# Side-chain replacements in a nanobody against an integrase SAM-like domain

The starting design is a 120-residue nanobody (VHH) modelled against an integrase SAM-like N-terminal domain-containing protein from Gammaproteobacteria. All structures here are computed, as is every verdict on whether binding strengthens, weakens or holds; nothing was measured.

Target: MRPANQYQAEKHMEHLLSRKLTGNRHTKVKEHTRRAKRIAAIIWTQFQVGPYQYQIKHLHWYLHSQTKHLKPATRYRYWLTIKNILKALNKEAGWIGQLQGTWIKPEGAKHHVTTKD

Starting nanobody: DVQLVESGGGLVQPGGSLRLSCAASGDIFSKSTMGWYRQAPGKQRELVATINIFGITNYADSVKGRFTISRDNAKNTVYLQMNSLRPEDTAVYYCNAKRPVSPTTIASYWGQGTLVTVSS

The predicted pose of the binder on its target:
Amino acid sequence: MRPANQYQAEKHMEHLLSRKLTGNRHTKVKEHTRRAKRIAAIIWTQFQVGPYQYQIKHLHWYLHSQTKHLKPATRYRYWLTIKNILKALNKEAGWIGQLQGTWIKPEGAKHHVTTKD
Amino acid sequence: DVQLVESGGGLVQPGGSLRLSCAASGDIFSKSTMGWYRQAPGKQRELVATINIFGITNYADSVKGRFTISRDNAKNTVYLQMNSLRPEDTAVYYCNAKRPVSPTTIASYWGQGTLVTVSS
Repeated sequence: MRPANQYQAEKHMEHLLSRKLTGNRHTKVKEHTRRAKRIAAIIWTQFQVGPYQYQIKHLHWYLHSQTKHLKPATRYRYWLTIKNILKALNKEAGWIGQLQGTWIKPEGAKHHVTTKD
Repeated sequence: DVQLVESGGGLVQPGGSLRLSCAASGDIFSKSTMGWYRQAPGKQRELVATINIFGITNYADSVKGRFTISRDNAKNTVYLQMNSLRPEDTAVYYCNAKRPVSPTTIASYWGQGTLVTVSS
């Protein structure tokens, strides 16, 4: 289950999300999956873990150290991908509050609250 | 970058041992997963072993139990101890440092390589 290399980490992420990202437009699912595979490559390079071995510290490190120079809207898109990863791992409820940071929703997005389901 | 310098290659008989060393600059080494790769003539470069900044290691199946990667953070040096060498281990061995530098980019640095020949 622990990936032996970057490619395996990306494949594990792809498989994880292929089972959970349904019901949205295909373009958004492909975009989140592409981004998540890159997140998996970055985290594996740093920590030698794949998505099934993630701890909060791995995702916190990624969000705070690797996305800090991005524009706010772009940073928010990375946050949405992280939330999808958490949802796929059944960790959203337990971890989302500890991973909150300064990624600001785009101005138009402030009028919506994340709903259940 | 020319800041990775390998040493320790040479000619050795089957069953013998060699220890490869790779000295790196501090800011490359301290932030990087270090690795050894090898390339035999006519073949693609393949991963041999990696060691991350926390000391966690990975090995190719072909070298497990025979090769050991280690790092000395005080000397900014990574080592590959190669035991029970076989003719199939003959290759140029490359030191590698990989470091995430952005949400999408992994910086990768290579040494010049050191030749290991296993032959009677």

Residues are numbered sequentially along each chain, without an antibody numbering scheme.

The nanobody's CDR3 lies against a largely helical surface. Its P100 packs against target I42, T45 and W61, its I106 against A41, I42 and T45, and its P103 against Q66, T67, L70 and Y78. The backbones of binder S102, P103 and T104 hydrogen-bond to target Q66, Y62 and R38, respectively. In CDR1 and CDR2, T33 and N52 hydrogen-bond to the target backbone at T45 and F47, respectively, while F54 rests on target F47.

## Trial 1

What does P103W do in the nanobody's CDR3?

Prediction: Predicted affinity falls sharply. Proline fits among target Q66, T67, L70 and Y78, whereas tryptophan yields no reliable pose. Its double ring is probably too large for the space.

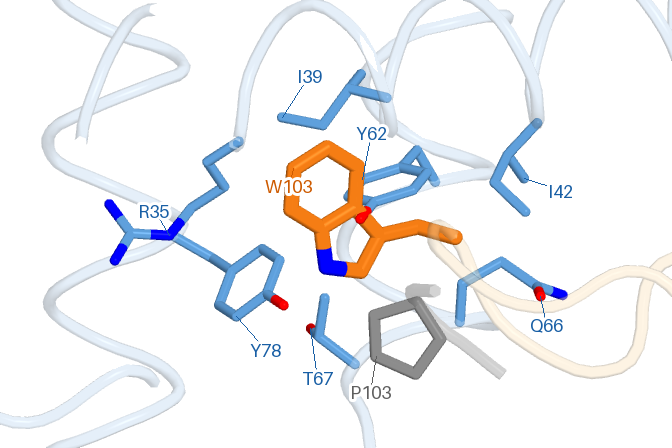
P103W overlaid on the earlier pose near target Y62, Q66, T67 and Y78, with the old side chain gray, the new one orange and target residues blue. Here and below, any dashes link polar atoms that lie close in one sampled model; the text counts only contacts that most of the models share.

## Trial 2

How does N52W in CDR2 compare with the starting design?

Prediction: It is predicted to be strongly deleterious, leaving the binding mode uncertain. Asparagine bonds to the backbone of target F47 and lies against Q48, a polar arrangement that tryptophan probably cannot reproduce.

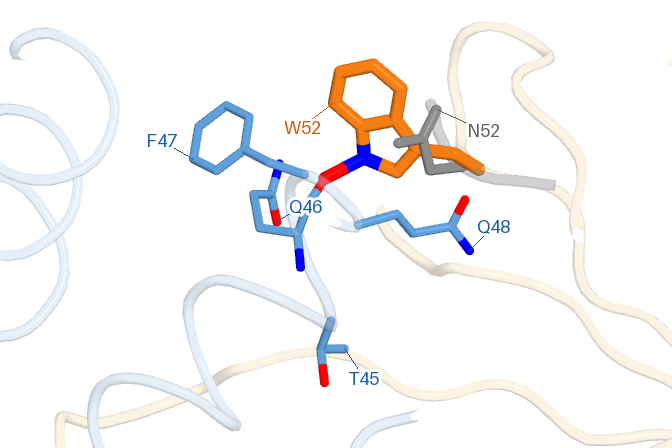
N52W beside target Q46, F47 and Q48.

## Trial 3

What follows from K31Q, which removes a positive charge from CDR1?

Prediction: Computed affinity drops steeply, and the complex cannot be placed with confidence. K31 has no consistent contact with the target, so the contacts do not explain this.

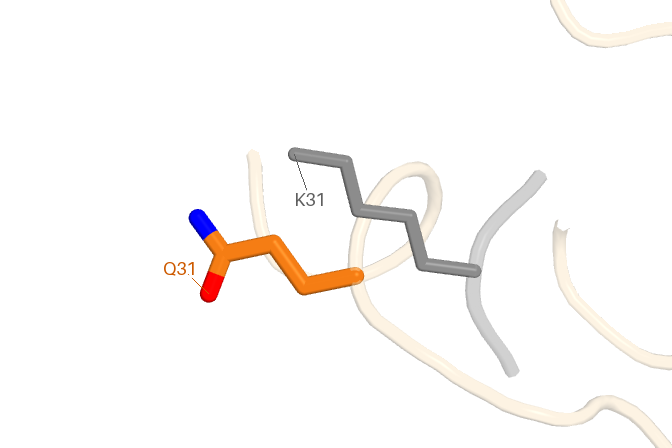
K31Q, with no target residue near enough to draw.

## Trial 4

What happens with F54I in CDR2?

Prediction: The replacement is predicted to be very deleterious. Phenylalanine packs against target F47, but isoleucine gives no dependable pose. A branched aliphatic chain may be a poor substitute for ring-to-ring contact.

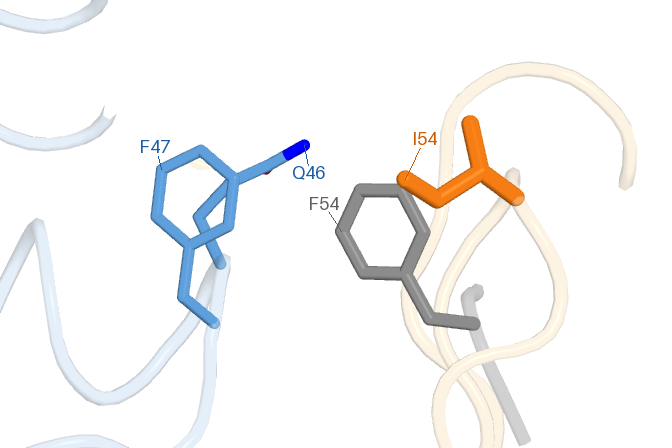
F54I near target Q46 and F47.

## Trial 5

How does the more polar V101S fare in CDR3?

Prediction: Predicted affinity falls a long way, and the pose becomes uncertain. Valine only grazes target Q66, too little to explain the loss, though it might help shape the loop.

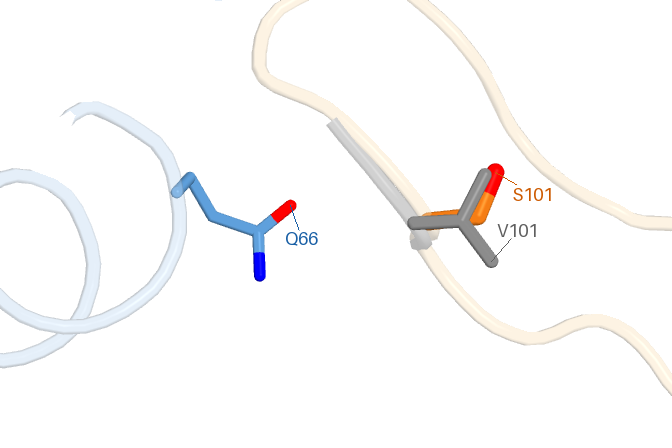
V101S near target Q66.

## Trial 6

What is the effect of P103R?

Prediction: A large loss of affinity is expected, with no convincing pose. Arginine is long and charged where proline sits compactly against target L70 and Y78. As with tryptophan, crowding is a plausible cause.

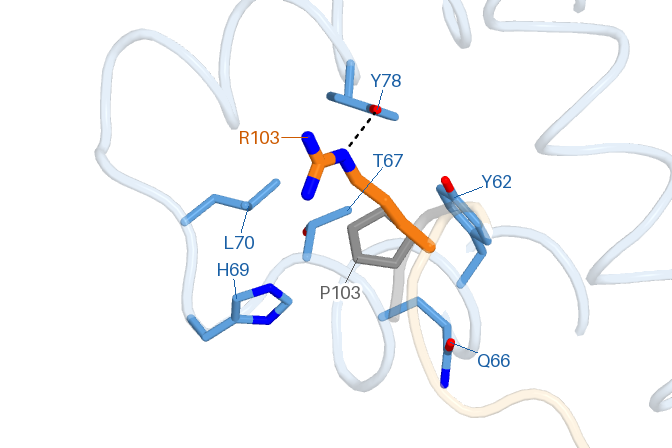
P103R among target Y62, Q66, L70 and Y78.

## Trial 7

What does S102P do to the design?

Prediction: It is predicted to be deleterious, and the pose is unresolved. The backbone of binder S102 hydrogen-bonds to target Q66. Proline lacks a backbone NH and restricts the loop's shape, either of which could disturb that bond.

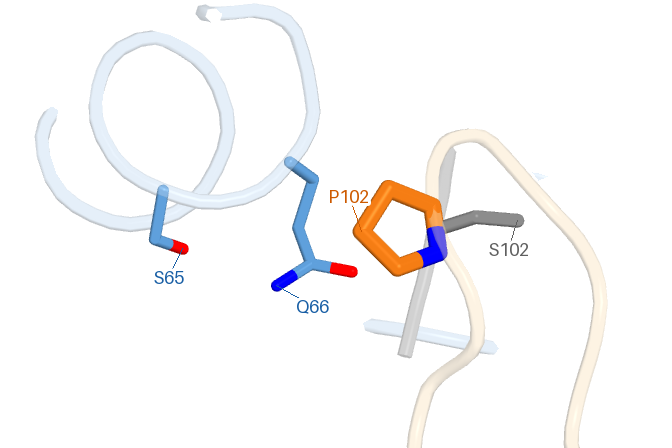
S102P beside target S65 and Q66.

## Trial 8

How does T104F in CDR3 affect binding?

Prediction: Modelled affinity falls markedly. Threonine packs against target R38 and bonds to it through the binder's backbone; phenylalanine produces no trustworthy pose. Aromatic rings can stack on arginine, but this one may lack room.

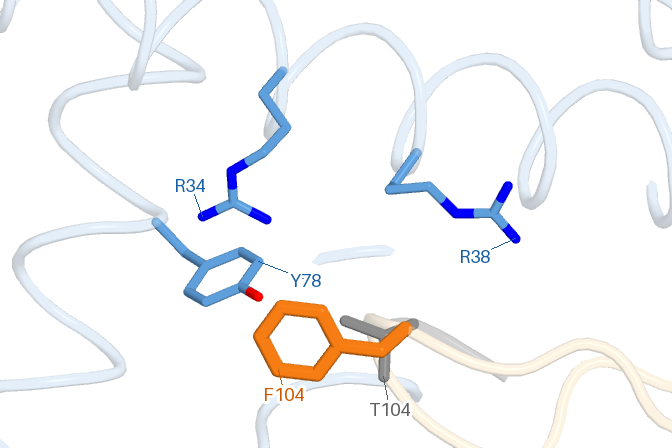
T104F near target R34, R38 and Y78.

## Trial 9

What comes of N58H in CDR2?

Prediction: This is predicted to be highly deleterious, with the docking left in doubt. Asparagine merely brushes target P3, A4, W44 and Q48. Those light contacts offer little explanation, although a ring may fit poorly there.

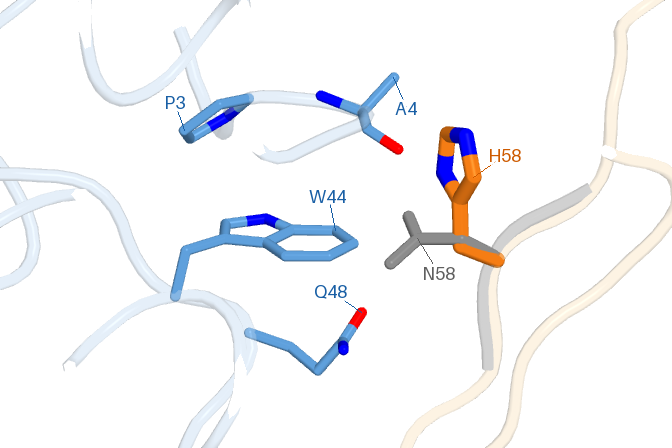
N58H overlaid on the earlier pose near target P3, A4, W44 and Q48.

## Trial 10

How does P100L compare at the hydrophobic patch under CDR3?

Prediction: Predicted affinity is much lower, and no clear pose emerges. Proline nestles against target I42, T45 and W61. Leucine is also hydrophobic, so its greater size or the loss of backbone rigidity may be responsible.

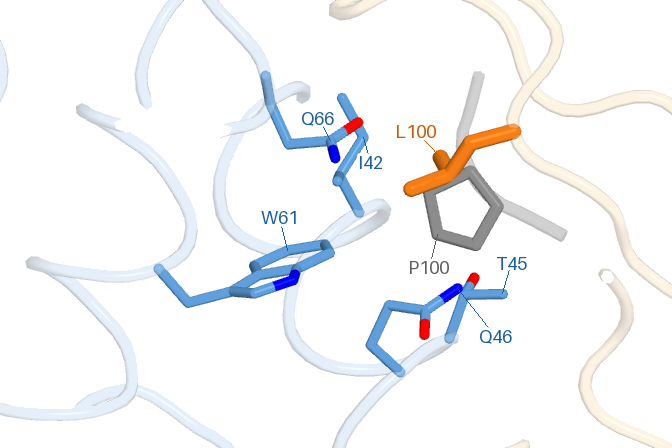
P100L near target I42, T45 and W61.

## Trial 11

What about I106W, further along CDR3?

Prediction: The replacement is predicted to be strongly deleterious. Isoleucine lies on the helix bearing target A41, I42 and T45, whereas tryptophan leaves the pose uncertain. Its bulk may hold the loop off that helix.

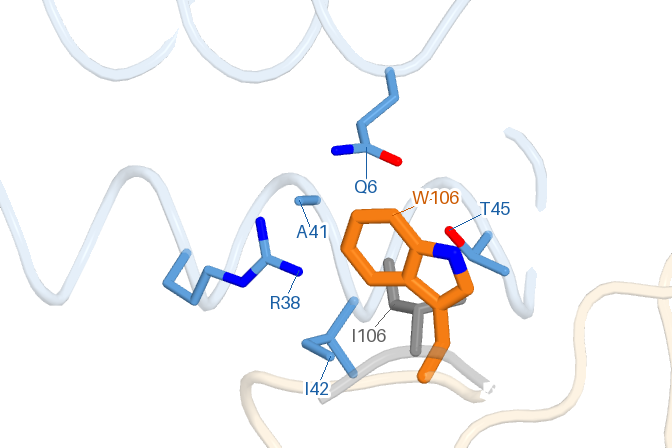
I106W overlaid on the earlier pose near target A41, I42 and T45.

## Trial 12

What does I56D do in CDR2?

Prediction: Predicted affinity rises, making this the best design so far, and D56 is carried forward. Isoleucine skims target F47 and Q48; aspartate skims only Q48. The contacts do not explain the gain, though a polar residue may suit this lightly engaged position.

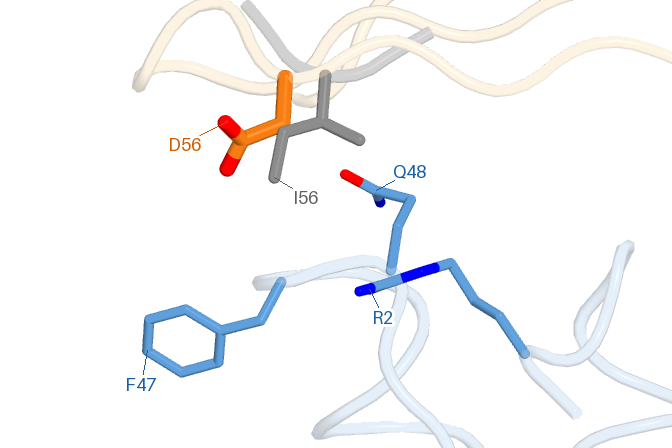
I56D near target R2, F47 and Q48.

## Trial 13

With D56 in place, how does F54L fare?

Prediction: It is predicted to be deleterious. Phenylalanine's packing against target F47 dwindles to a glancing contact with leucine. Together with the isoleucine result, this suggests that a flat aromatic ring matters beyond hydrophobicity.

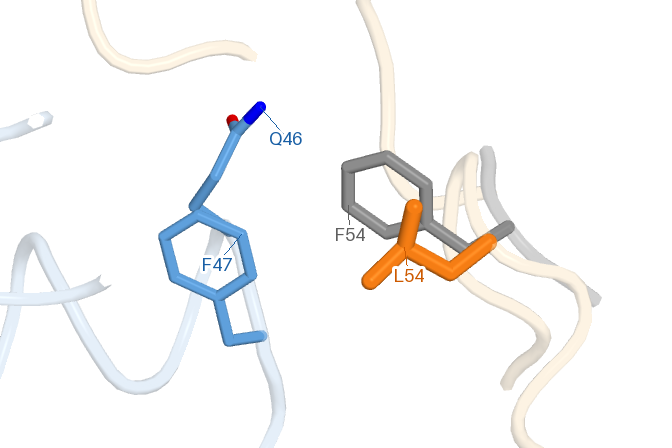
F54L beside target Q46 and F47.

## Trial 14

What does N58Y do on the same background?

Prediction: Computed affinity falls heavily, and no reliable pose remains. In the best design so far, binder N58 packs against target A4 and hydrogen-bonds to its backbone. Tyrosine, like histidine, may be too bulky to stand in for the small amide.

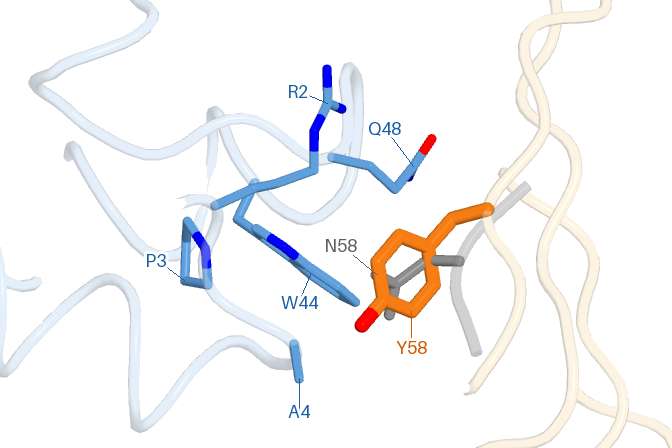
N58Y near target P3, A4, W44 and Q48.

## Trial 15

What happens when P103A is added to I56D?

Prediction: It is predicted to be strongly beneficial and joins the best design so far. Alanine keeps the backbone bond to target Y62 and the packing against Y78. It packs less widely than proline but gains a backbone-to-backbone hydrogen bond with target Q66. The likely reason is that alanine frees a backbone NH while staying small, unlike tryptophan or arginine.

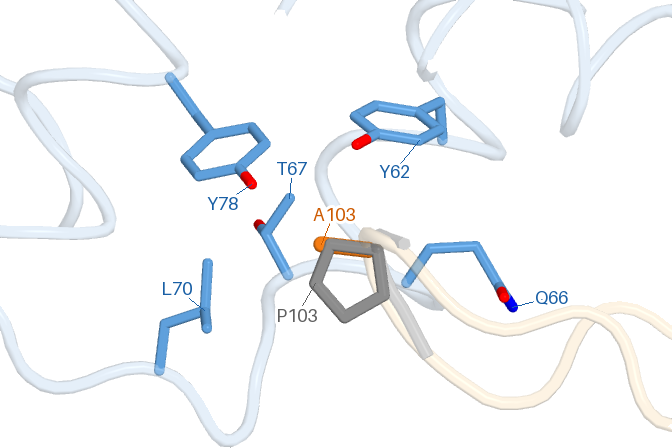
P103A among target Y62, Q66, L70 and Y78.

## Trial 16

How does F54Y affect the I56D+P103A design?

Prediction: Predicted affinity rises, and Y54 is kept. The ring still packs against target F47, and tyrosine adds a hydrogen bond to target Q46, presumably through its hydroxyl. Elsewhere, binder framework residue L47 now packs against target W44, and binder K98 against target T45, which may also contribute.

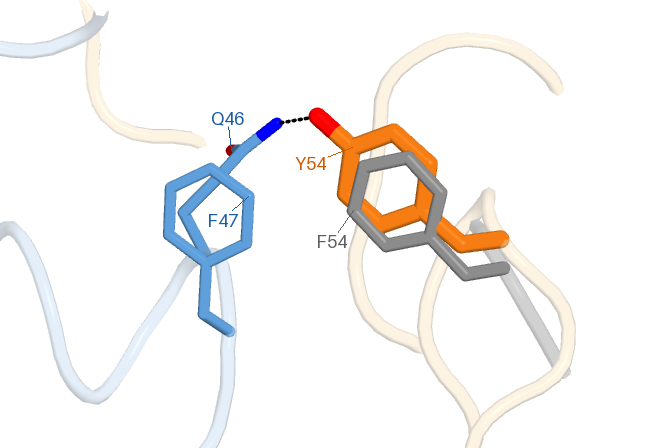
F54Y beside target Q46 and F47.

## Trial 17

What does N52L do to the I56D+P103A+F54Y design?

Prediction: Modelled affinity falls sharply. Here asparagine hydrogen-bonds to target Q48 and the backbone of Q46, while leucine only packs against F47 and Q48. Binder T50 gains a bond to target Q48, but binder Y54 loses its hold on Q46 and F47. As with tryptophan, the small polar amide seems hard to replace.

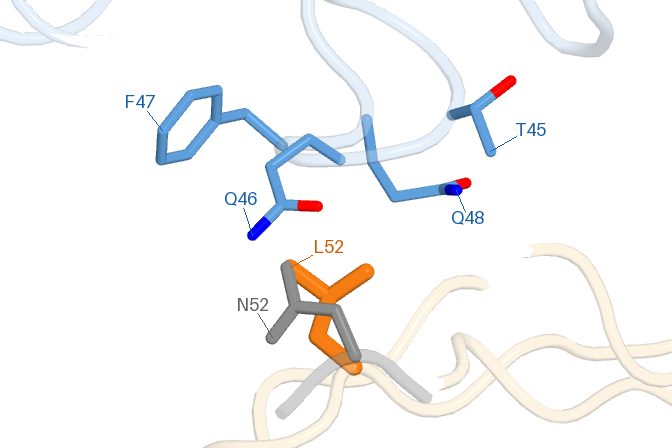
N52L beside target Q46, F47 and Q48.

## Trial 18

How does Y54L compare with the best design so far?

Prediction: It is predicted to be deleterious. Tyrosine bonds to target Q46 and packs against F47, whereas leucine makes no lasting target contact. This again points to a preference for an aromatic ring.

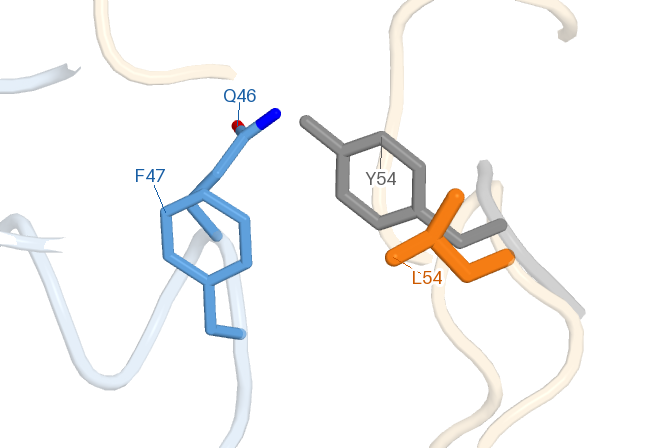
Y54L near target Q46 and F47.

## The resulting design and the target's preferences

The best design overall is I56D+P103A+F54Y. It has a confidently modelled interface and is predicted to bind far better than the start.

Final nanobody: DVQLVESGGGLVQPGGSLRLSCAASGDIFSKSTMGWYRQAPGKQRELVATINIYGDTNYADSVKGRFTISRDNAKNTVYLQMNSLRPEDTAVYYCNAKRPVSATTIASYWGQGTLVTVSS

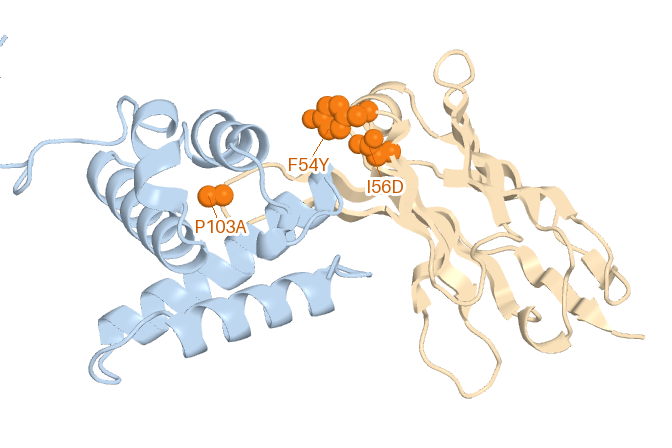
The final complex, with the target pale blue, the binder pale orange and the side chains changed by I56D+P103A+F54Y as orange spheres.

The predictions favor a compact CDR3 against the target's helices. Binder P100 and I106 cover the patch around target I42 and T45, while the backbone at 102 to 104 bonds to target Q66, Y62 and R38. Position 103 does best with alanine, which is small and has a free backbone NH. The models argue against proline at 102 and against bulkier side chains at 100, 103, 104 and 106.

In CDR2, the predictions favor an aromatic ring at 54 against target F47, preferably tyrosine to reach Q46. They also favor asparagine at 52 and 58, for bonds to the target backbone, and aspartate over isoleucine at 56. Aliphatic residues at 54, large nonpolar ones at 52 and rings at 58 are best avoided. Binder K31 and V101 appear worth keeping despite making little or no target contact.